Our target is FliT, a flagellar protein from Ferrimonas, and the sequence here may cover only one domain of it. The site runs along its helices, where leucines, isoleucines and alanines lie among charged and polar side chains.

Here is the target: MNQNQLNQVSQRISELLKEIEQADVEHRDPLLSQLDEQIKARKACLSELLTTELAKDPNWLRLQLDISRALAAQAKAELAKQQQQLGGYRKGRKQVSVYQNIELGK

And here is our starting minibinder, with 69 residues and two helices: SEEEDIEEAEELLEETEELMDVIQELLDSGDDDSEEKIEMILILAAIVLLGQIIVLEIIIRILRRRRRQ

This is the structural model for those sequences.
């Protein structure tokens, strides 16, 4: 695995997440399967590159941290959209922190 | 359950954000180049990077379980 492969996998993950956002239900499963494969590939790439001299480059580390953070945020946003579409989830402006007192006299 | 997976992912994200703040301070603390500082940065970065991948895996697992209607 090398830095180019890591970059390609990372870009592919971002592209897949965007496609999943736009896909209807019938087209989503193949995209999710491809996404799962790319995430596994990214994990393998990172695990290998972190043992090399490249990992001692602070600019490279900062870049990879930013990319990983962005991919996770992108996936979380997609999950939130799908939960909203399913209904049943009372999101509203409950301000969850305030209403964690629903523990109610715990 | 799905709620437990969501909480796990959010908790892991929060923990990685705290670690990223530590890494950023170490990277910004001027030039050090001590072997101990470099090793600490690498360990913390590895933890964060792999933790964020775990977040992705959790989210994908949730999305795949959401079969269509």
């Amino acid at each position: 695995m090398n830095q180019n492969q890591l970059n390609q996998v990372s870009q592919r993950i971002s592209e897949l997440l965007k496609e999943i956002e736009q896909a209807d239900v019938e087209h989503r499963d193949p995209l999710l399967s491809q996404l799962d494969e790319q995430i596994k590939a990214r994990k393998a790439c990172l695990s290998e590159l972190l043992t090399t001299e490249l990992a001692k480059d602070p600019n490279w580390l900062r870049l990879q941290l930013d990319i990983s953070r962005a991919l996770a945020a992108q996936a979380k946003a997609e999950l939130a959209k799908q939960q909203q579409q399913l209904g049943g989830y009372r999101k509203g402006r409950k301000q969850v922190s305030v209403y964690q007192n629903i523990e109610l006299g715990k | 359950s799905e709620e437990e997976d969501i909480e796990e992912a959010e908790e892991l994200l929060e923990e990685t954000e705290e670690l990223m703040d530590v890494i950023q301070e170490l990277l910004d603390s001027g030039d050090d180049d001590s072997e101990e500082k470099i090793e600490m940065i690498l360990i913390l970065a590895a933890i964060v990077l792999l933790g964020q991948i775990i977040v992705l895996e959790i989210i994908i697992r949730i999305l795949r379980r959401r079969r269509r209607q």

Every structure and binding effect you will meet is a model prediction, and experiments might show something different. We compare each variant with the reference, meaning the best design so far.

We begin with R67N, on the binder's second helix, where Arg67 has no steady contact with the target. Carrying this mutation, the complex is predicted to be more stable, so it becomes our reference. Asn67 rests against the target's Val25, Arg28 and Leu32, and hydrogen bonds to Arg28 and the Val25 backbone. A short, neutral amide probably suits a spot beside an arginine better than another positive charge does.

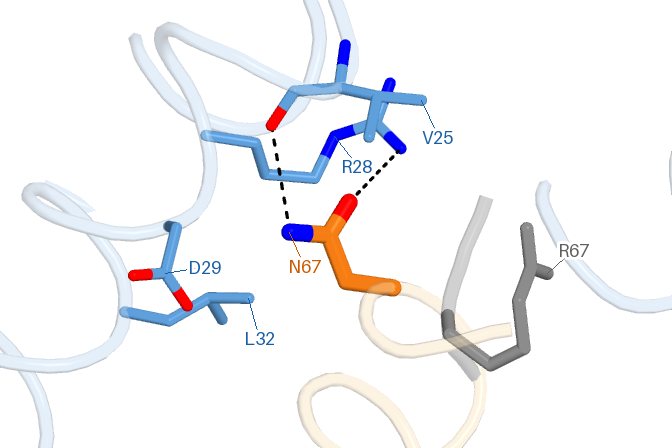
R67N, with the old side chain in gray, the new one in orange, and target Val25, Arg28, Asp29 and Leu32 in blue. In every panel, a dashed line is a polar contact in that particular model; the text goes by what most predictions agree on, which may be fewer bonds.

Next door, R66Q replaces an arginine that lies against target Gln83. With it in place, the binder is predicted to match the reference, so we keep Arg66. Gln66 touches target Leu86 instead, while binder Asn67 loses its hydrogen bond to target Arg28, apparently an even trade.

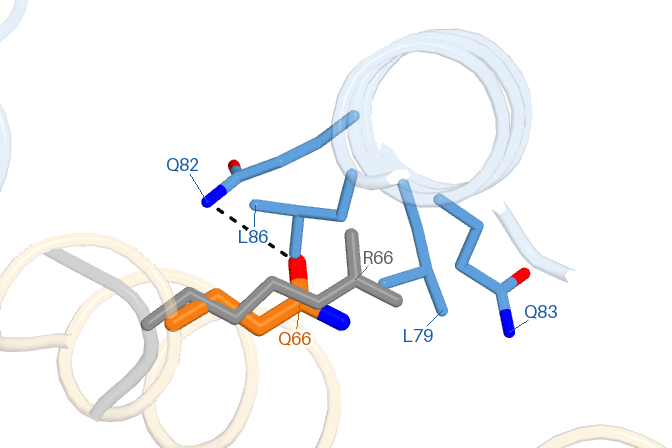
R66Q beside target Gln82, Gln83 and Leu86.

On the first helix, I6L changes an isoleucine that only grazes target Leu79 and Gln83. The predicted effect on binding is neutral, and the reference stands. Leucine grazes the same pair, so the branching of this side chain seems to matter little.

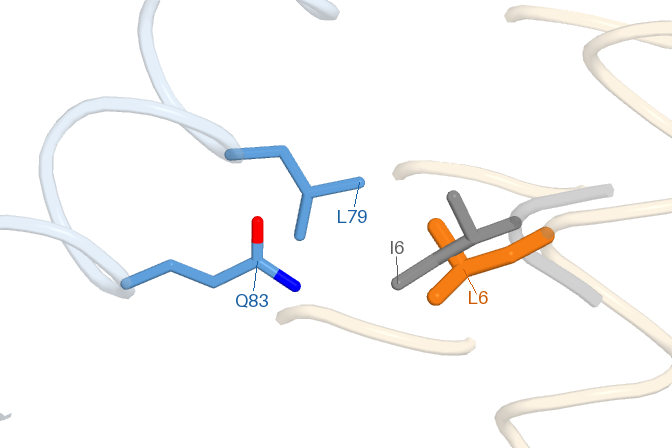
I6L with target Leu79 and Gln83.

Now take L49F, on the second helix, where Leu49 sits among target Leu46, Leu50, Gln64 and Leu65. The modelled complex appears more stable, and we carry this mutation forward. Phe49 keeps only target Leu46 and Leu50, and the binder shifts. Its Ile6 reaches target Gln82, and its Ala9 and Glu10 reach target Leu79, while other contacts go, including its Glu17 salt bridge to target Arg69. The gain may come from a ring fitting against leucines, from the new seating, or from both.

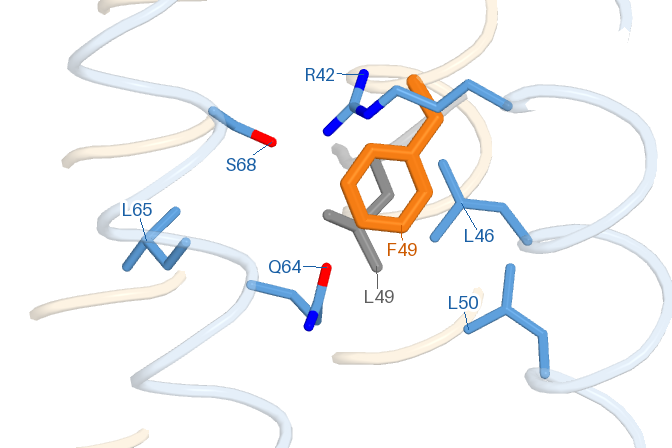
L49F among target Leu46, Leu50, Gln64 and Leu65.

L13V shortens a first-helix leucine that touches target Ala72, Ala75 and Lys76. This variant is expected to bind about as well as the reference, which stays. Valine still reaches target Ala72 and Lys76, and that is apparently enough.

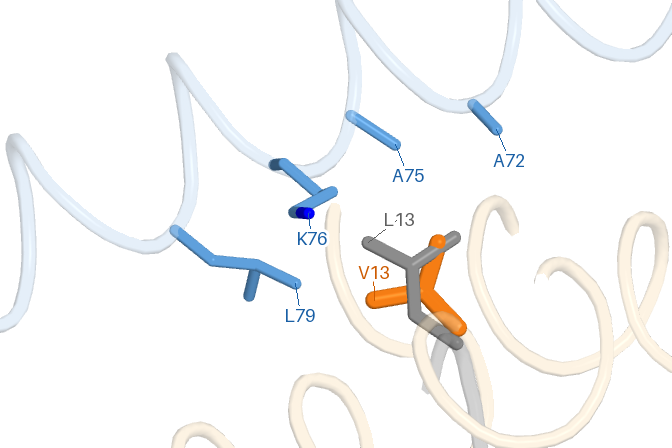
L13V facing target Ala72, Ala75 and Lys76.

What about I53E? Ile53, on the binder's second helix, lies against target Ile39 and Lys43. The computed effect on binding is detrimental, so isoleucine stays. Glu53 forms a salt bridge with target Arg42 and still touches Lys43, but it leaves Ile39, and the binder shifts. The new ion pair probably cannot repay the lost hydrophobic contact and the cost of taking water away from a carboxylate.

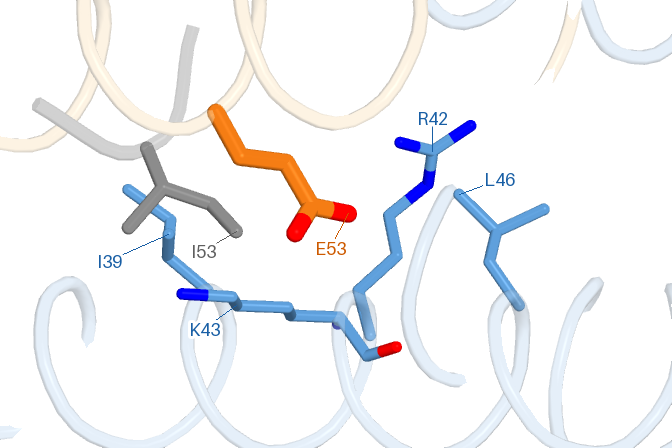
I53E with target Ile39, Arg42, Lys43 and Leu46.

In E17W/I38E/I62Y, we replace a glutamate paired with target Lys76, an isoleucine against target Lys56, and another against target Gln82. The predicted complex is less stable, and we set it aside. Trp17 lies on target Arg69, Glu38 hardly reaches target Lys56, and Tyr62 moves to target Leu79 and Gln83. Giving up a salt bridge and a nonpolar contact could explain this, though we cannot separate the mutations.

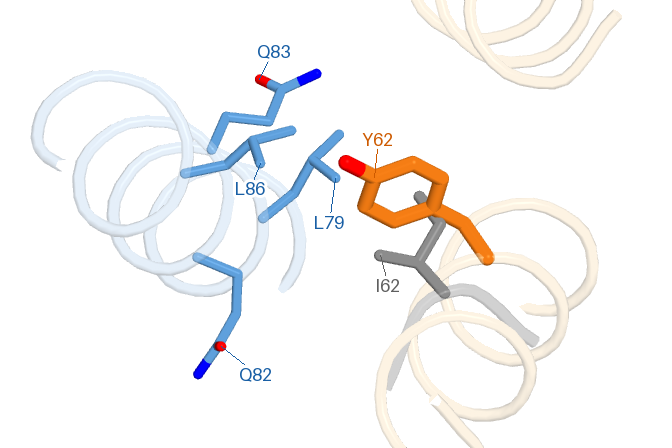
I62Y near target Leu79, Gln82, Gln83 and Leu86.

F49L/Q52A/V55A lies entirely on the second helix. Here Phe49 touches target Leu46 and Leu50, Gln52 hydrogen bonds to target Ser68, and Val55 skims target Ala75 and Leu79. The binder is predicted to fall far short of the reference. Leu49 turns to target Gln64 and Leu65, Ala52 only brushes target Ser68, and Ala55 has no lasting partner. Removing the ring likely contributes, given what L49F does alone, but the alanines' share is unknown.

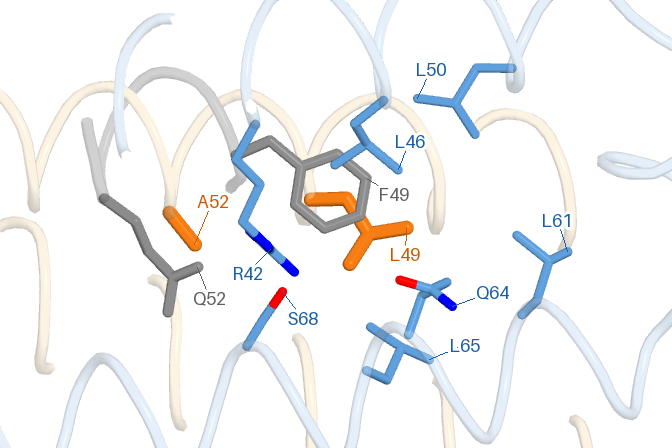
F49L and Q52A with target Leu46, Leu50, Gln64, Leu65 and Ser68.

Back on the first helix, L27R replaces a leucine nestled against target Pro58, Leu61 and Arg62. The predicted effect is unfavorable, and we keep leucine. Arg27 touches target Pro58 and hydrogen bonds to its backbone, but loses Leu61 and brings a positive charge close to Arg62. Repulsion and poorer nonpolar packing probably outweigh that bond.

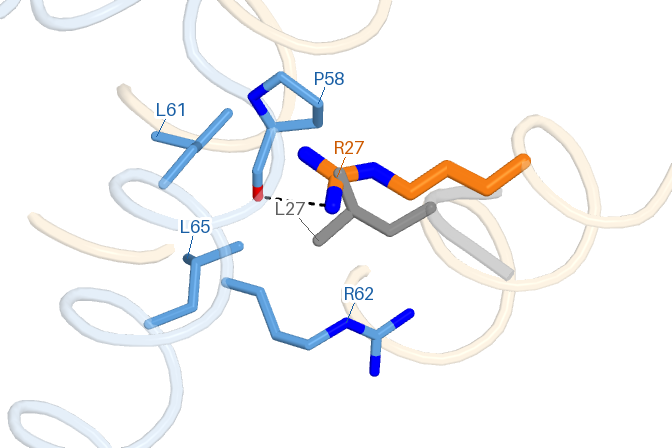
L27R beside target Pro58, Leu61 and Arg62.

Consider E10I/M20G/I53M. Glu10 touches target Leu79, Met20 spans target Leu65, Ser68 and Arg69, and Ile53 meets target Ile39 and Lys43. Carrying these mutations, the modelled complex appears less stable than the reference. Ile10 keeps the same partner and Met53 adds target Arg42 and Leu46, but Gly20 scarcely reaches the target. I suspect the glycine, which removes a side chain and tends to destabilize helices, although this variant does not isolate it.

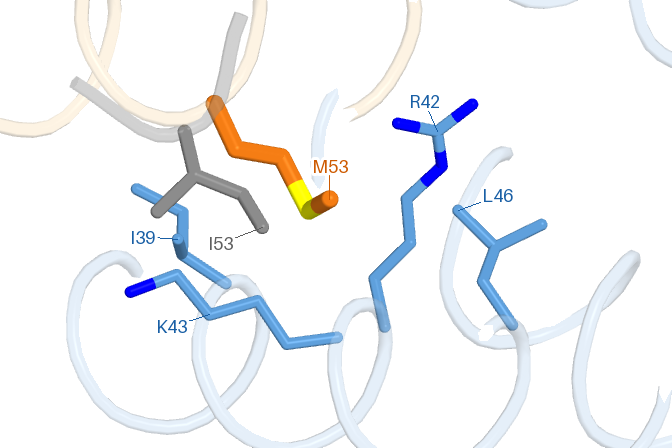
I53M among target Ile39, Arg42, Lys43 and Leu46.

E7Y changes a first-helix glutamate with no regular partner on the target. The binder is predicted to equal the reference, so Glu7 stays. Tyrosine finds no steady partner either, and a ring presumably adds little without a surface to lie on.

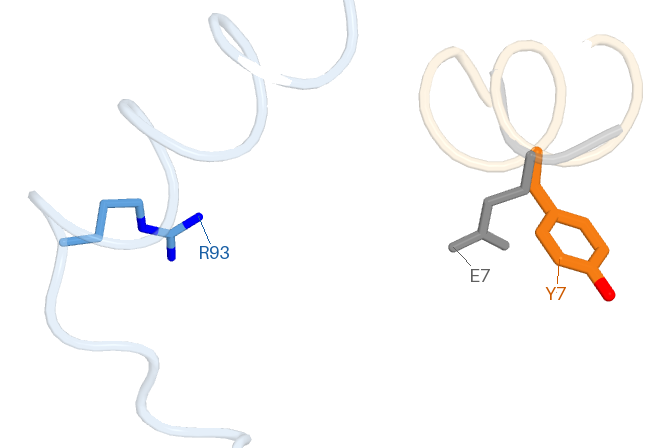
E7Y shown with target Arg93.

I23L/L50F/Q52V involves both helices. Ile23 grazes target Leu65, the binder's Leu50 makes no steady contact, and its Gln52 hydrogen bonds to target Ser68. The computed effect on binding is favorable, and all three mutations enter the reference. Leu23 now settles on target Leu65, and Phe50 covers target Lys43, Leu46, Ser47 and Leu50. Val52 only skims target Ser68, Leu71 and Ala72. Added hydrophobic packing plausibly outweighs the lost hydrogen bonds, but the credit belongs to the set.

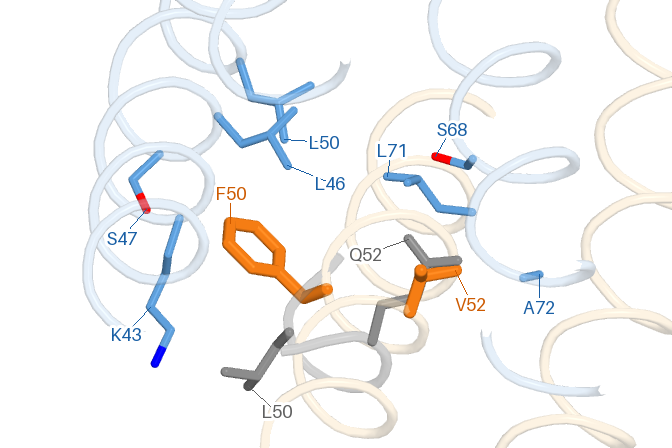
Q52V and L50F with target Lys43, Leu46, Ser47, Leu50, Ser68, Leu71 and Ala72.

Near the binder's amino terminus, E2D shortens a glutamate that touches target Leu86. The complex is predicted to be about as stable as the reference, which we keep. Asp2 loses that contact, as does binder Ile6, suggesting that this edge contributes little.

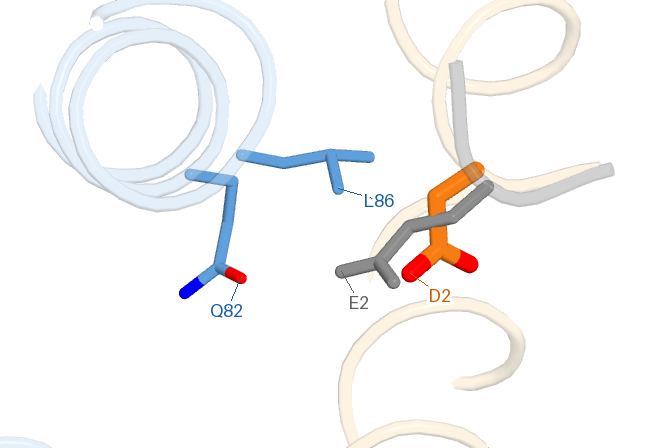
E2D near target Gln82 and Leu86.

I6V trims an isoleucine that by now lies against target Gln82, Gln83 and Leu86. With valine in place, the binder is expected to match the reference, and Ile6 stays. Val6 retains target Gln83 and Leu86, while binder Leu13 regains target Ala75. As with I6L, a similar aliphatic side chain seems to serve.

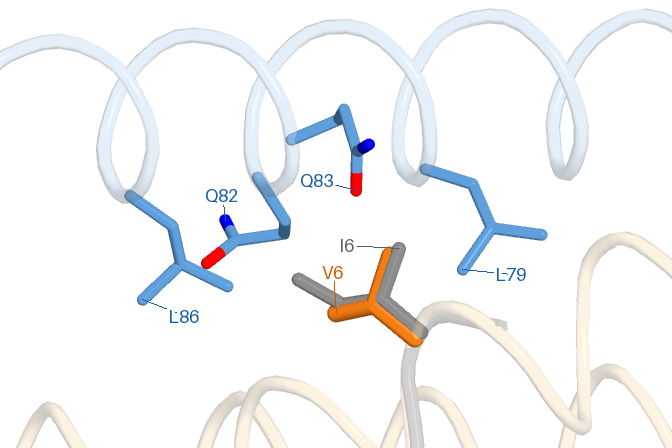
I6V facing target Gln82, Gln83 and Leu86.

In E2Q/Q24K/E57K, we change a glutamate on target Leu86, a glutamine on target Leu65, and a glutamate that forms a salt bridge with target Lys43. The predicted effect is strongly detrimental, and the reference holds. None of the new side chains keeps a steady contact, and the binder sits in a different pose. Reversing the charge opposite target Lys43 is a plausible cause, but with everything rearranged we cannot assign the loss to one mutation.

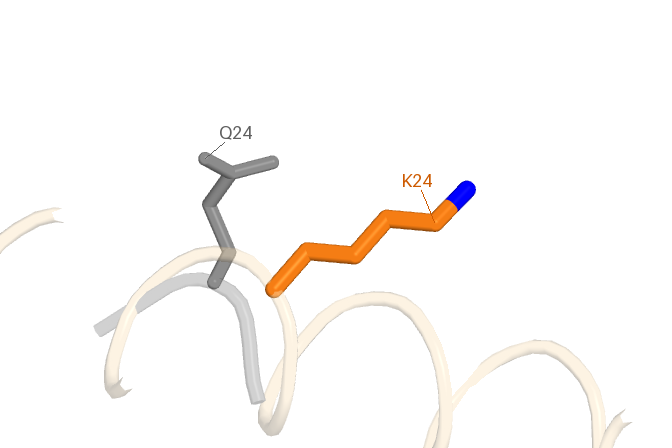
Q24K, with the old binder laid onto the new pose and no target residue close enough to draw.

D28H replaces a first-helix aspartate that forms a salt bridge with target Arg62. The modelled complex appears as stable as the reference, so we keep Asp28. His28 has no lasting contact, while binder Gln24 gains a hydrogen bond to target Arg69 and binder Leu63 reaches target Gln82. Either these compensate, or the bridge is worth little.

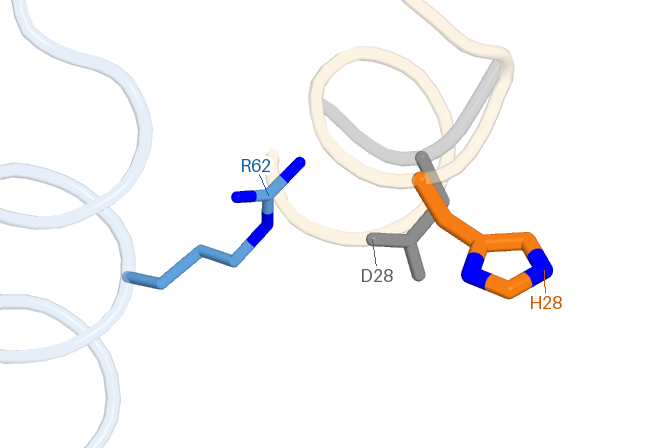
D28H beside target Arg62.

Now take M20E/L27E/F49L. Met20 lies across target Leu65, Ser68 and Arg69, Leu27 against target Pro58, Leu61 and Arg62, and Phe49 against target Leu46, Leu50, Leu61 and Gln64. The binder is predicted to underperform the reference by a wide margin. In a shifted pose, both glutamates pair with target Arg62, and Glu20 also pairs with target Arg69 while approaching the negative Asp66. Leu49 swaps target Leu61 for Leu65. Salt bridges again seem a poor substitute for nonpolar packing, though losing the ring may also cost something.

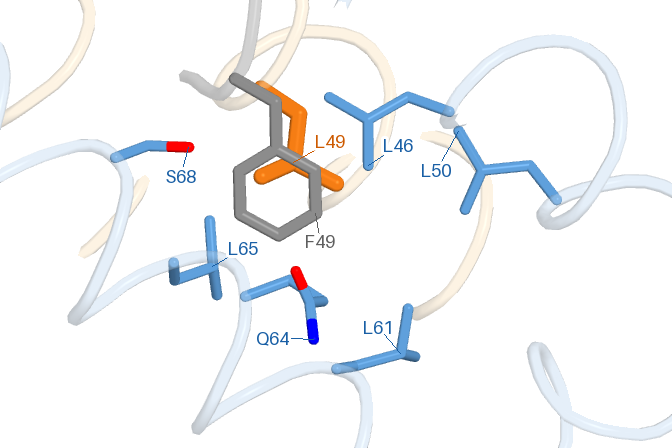
F49L among target Leu46, Leu50, Leu61, Gln64 and Leu65.

M40I changes a second-helix methionine that has no consistent contact with the target. The predicted effect is neutral, and Met40 stays. Isoleucine makes no steady contact either, as we might expect outside the interface.

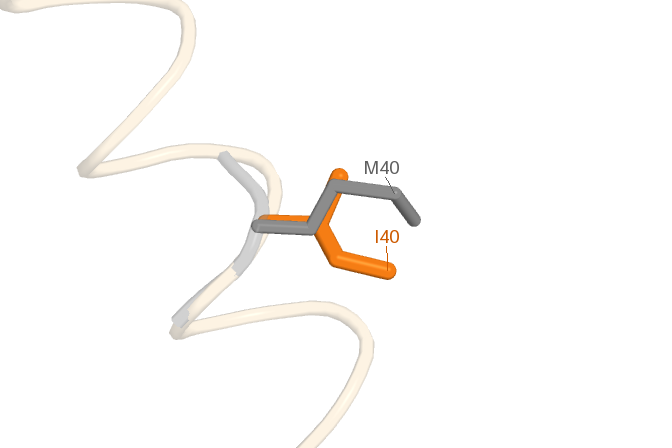
M40I, with no target residue near enough to draw.

The best design of the series therefore carries I23L/L49F/L50F/Q52V/R67N. It is predicted to bind far better than the start, and its interface is modelled with confidence.

Here is its sequence: SEEEDIEEAEELLEETEELMDVLQELLDSGDDDSEEKIEMILILAAIVFFGVIIVLEIIIRILRRRNRQ

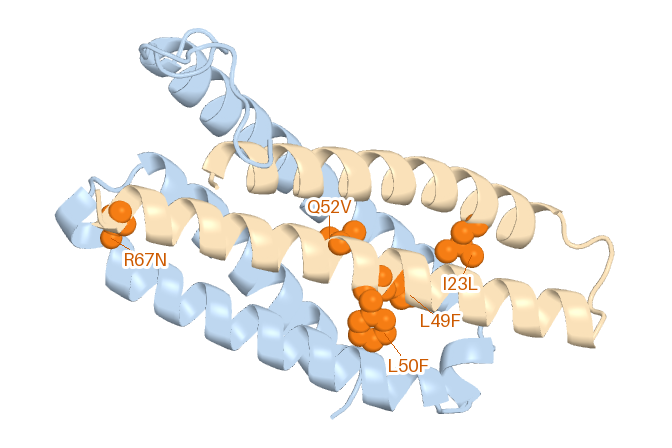
The whole final complex, with the target in pale blue, the binder in pale orange, and side chains that differ from the start as orange spheres.

So what does this target want from a binder? The predictions favor hydrophobic packing from both helices. On the second, that means an aromatic Phe49 against target Leu46 and Leu50, with nonpolar Ile53 nearby. On the first, it means Leu27 and probably Met20, along the target's stretch from Pro58 to Arg69. The binder's Phe50 and Leu23 extend this surface, though they are supported only as a set with Val52.

Around that core, the predictions favor a small, neutral Asn67 beside target Arg28, and possibly an acidic Glu57 opposite target Lys43. Binder positions 2, 6, 7, 13, 28, 40 and 66 tolerate the single mutations tried. What the predictions disfavor is putting a charge at binder position 27 or 53, even when it brings a new hydrogen bond or salt bridge, and probably also shrinking or charging Met20, or giving up the ring at position 49.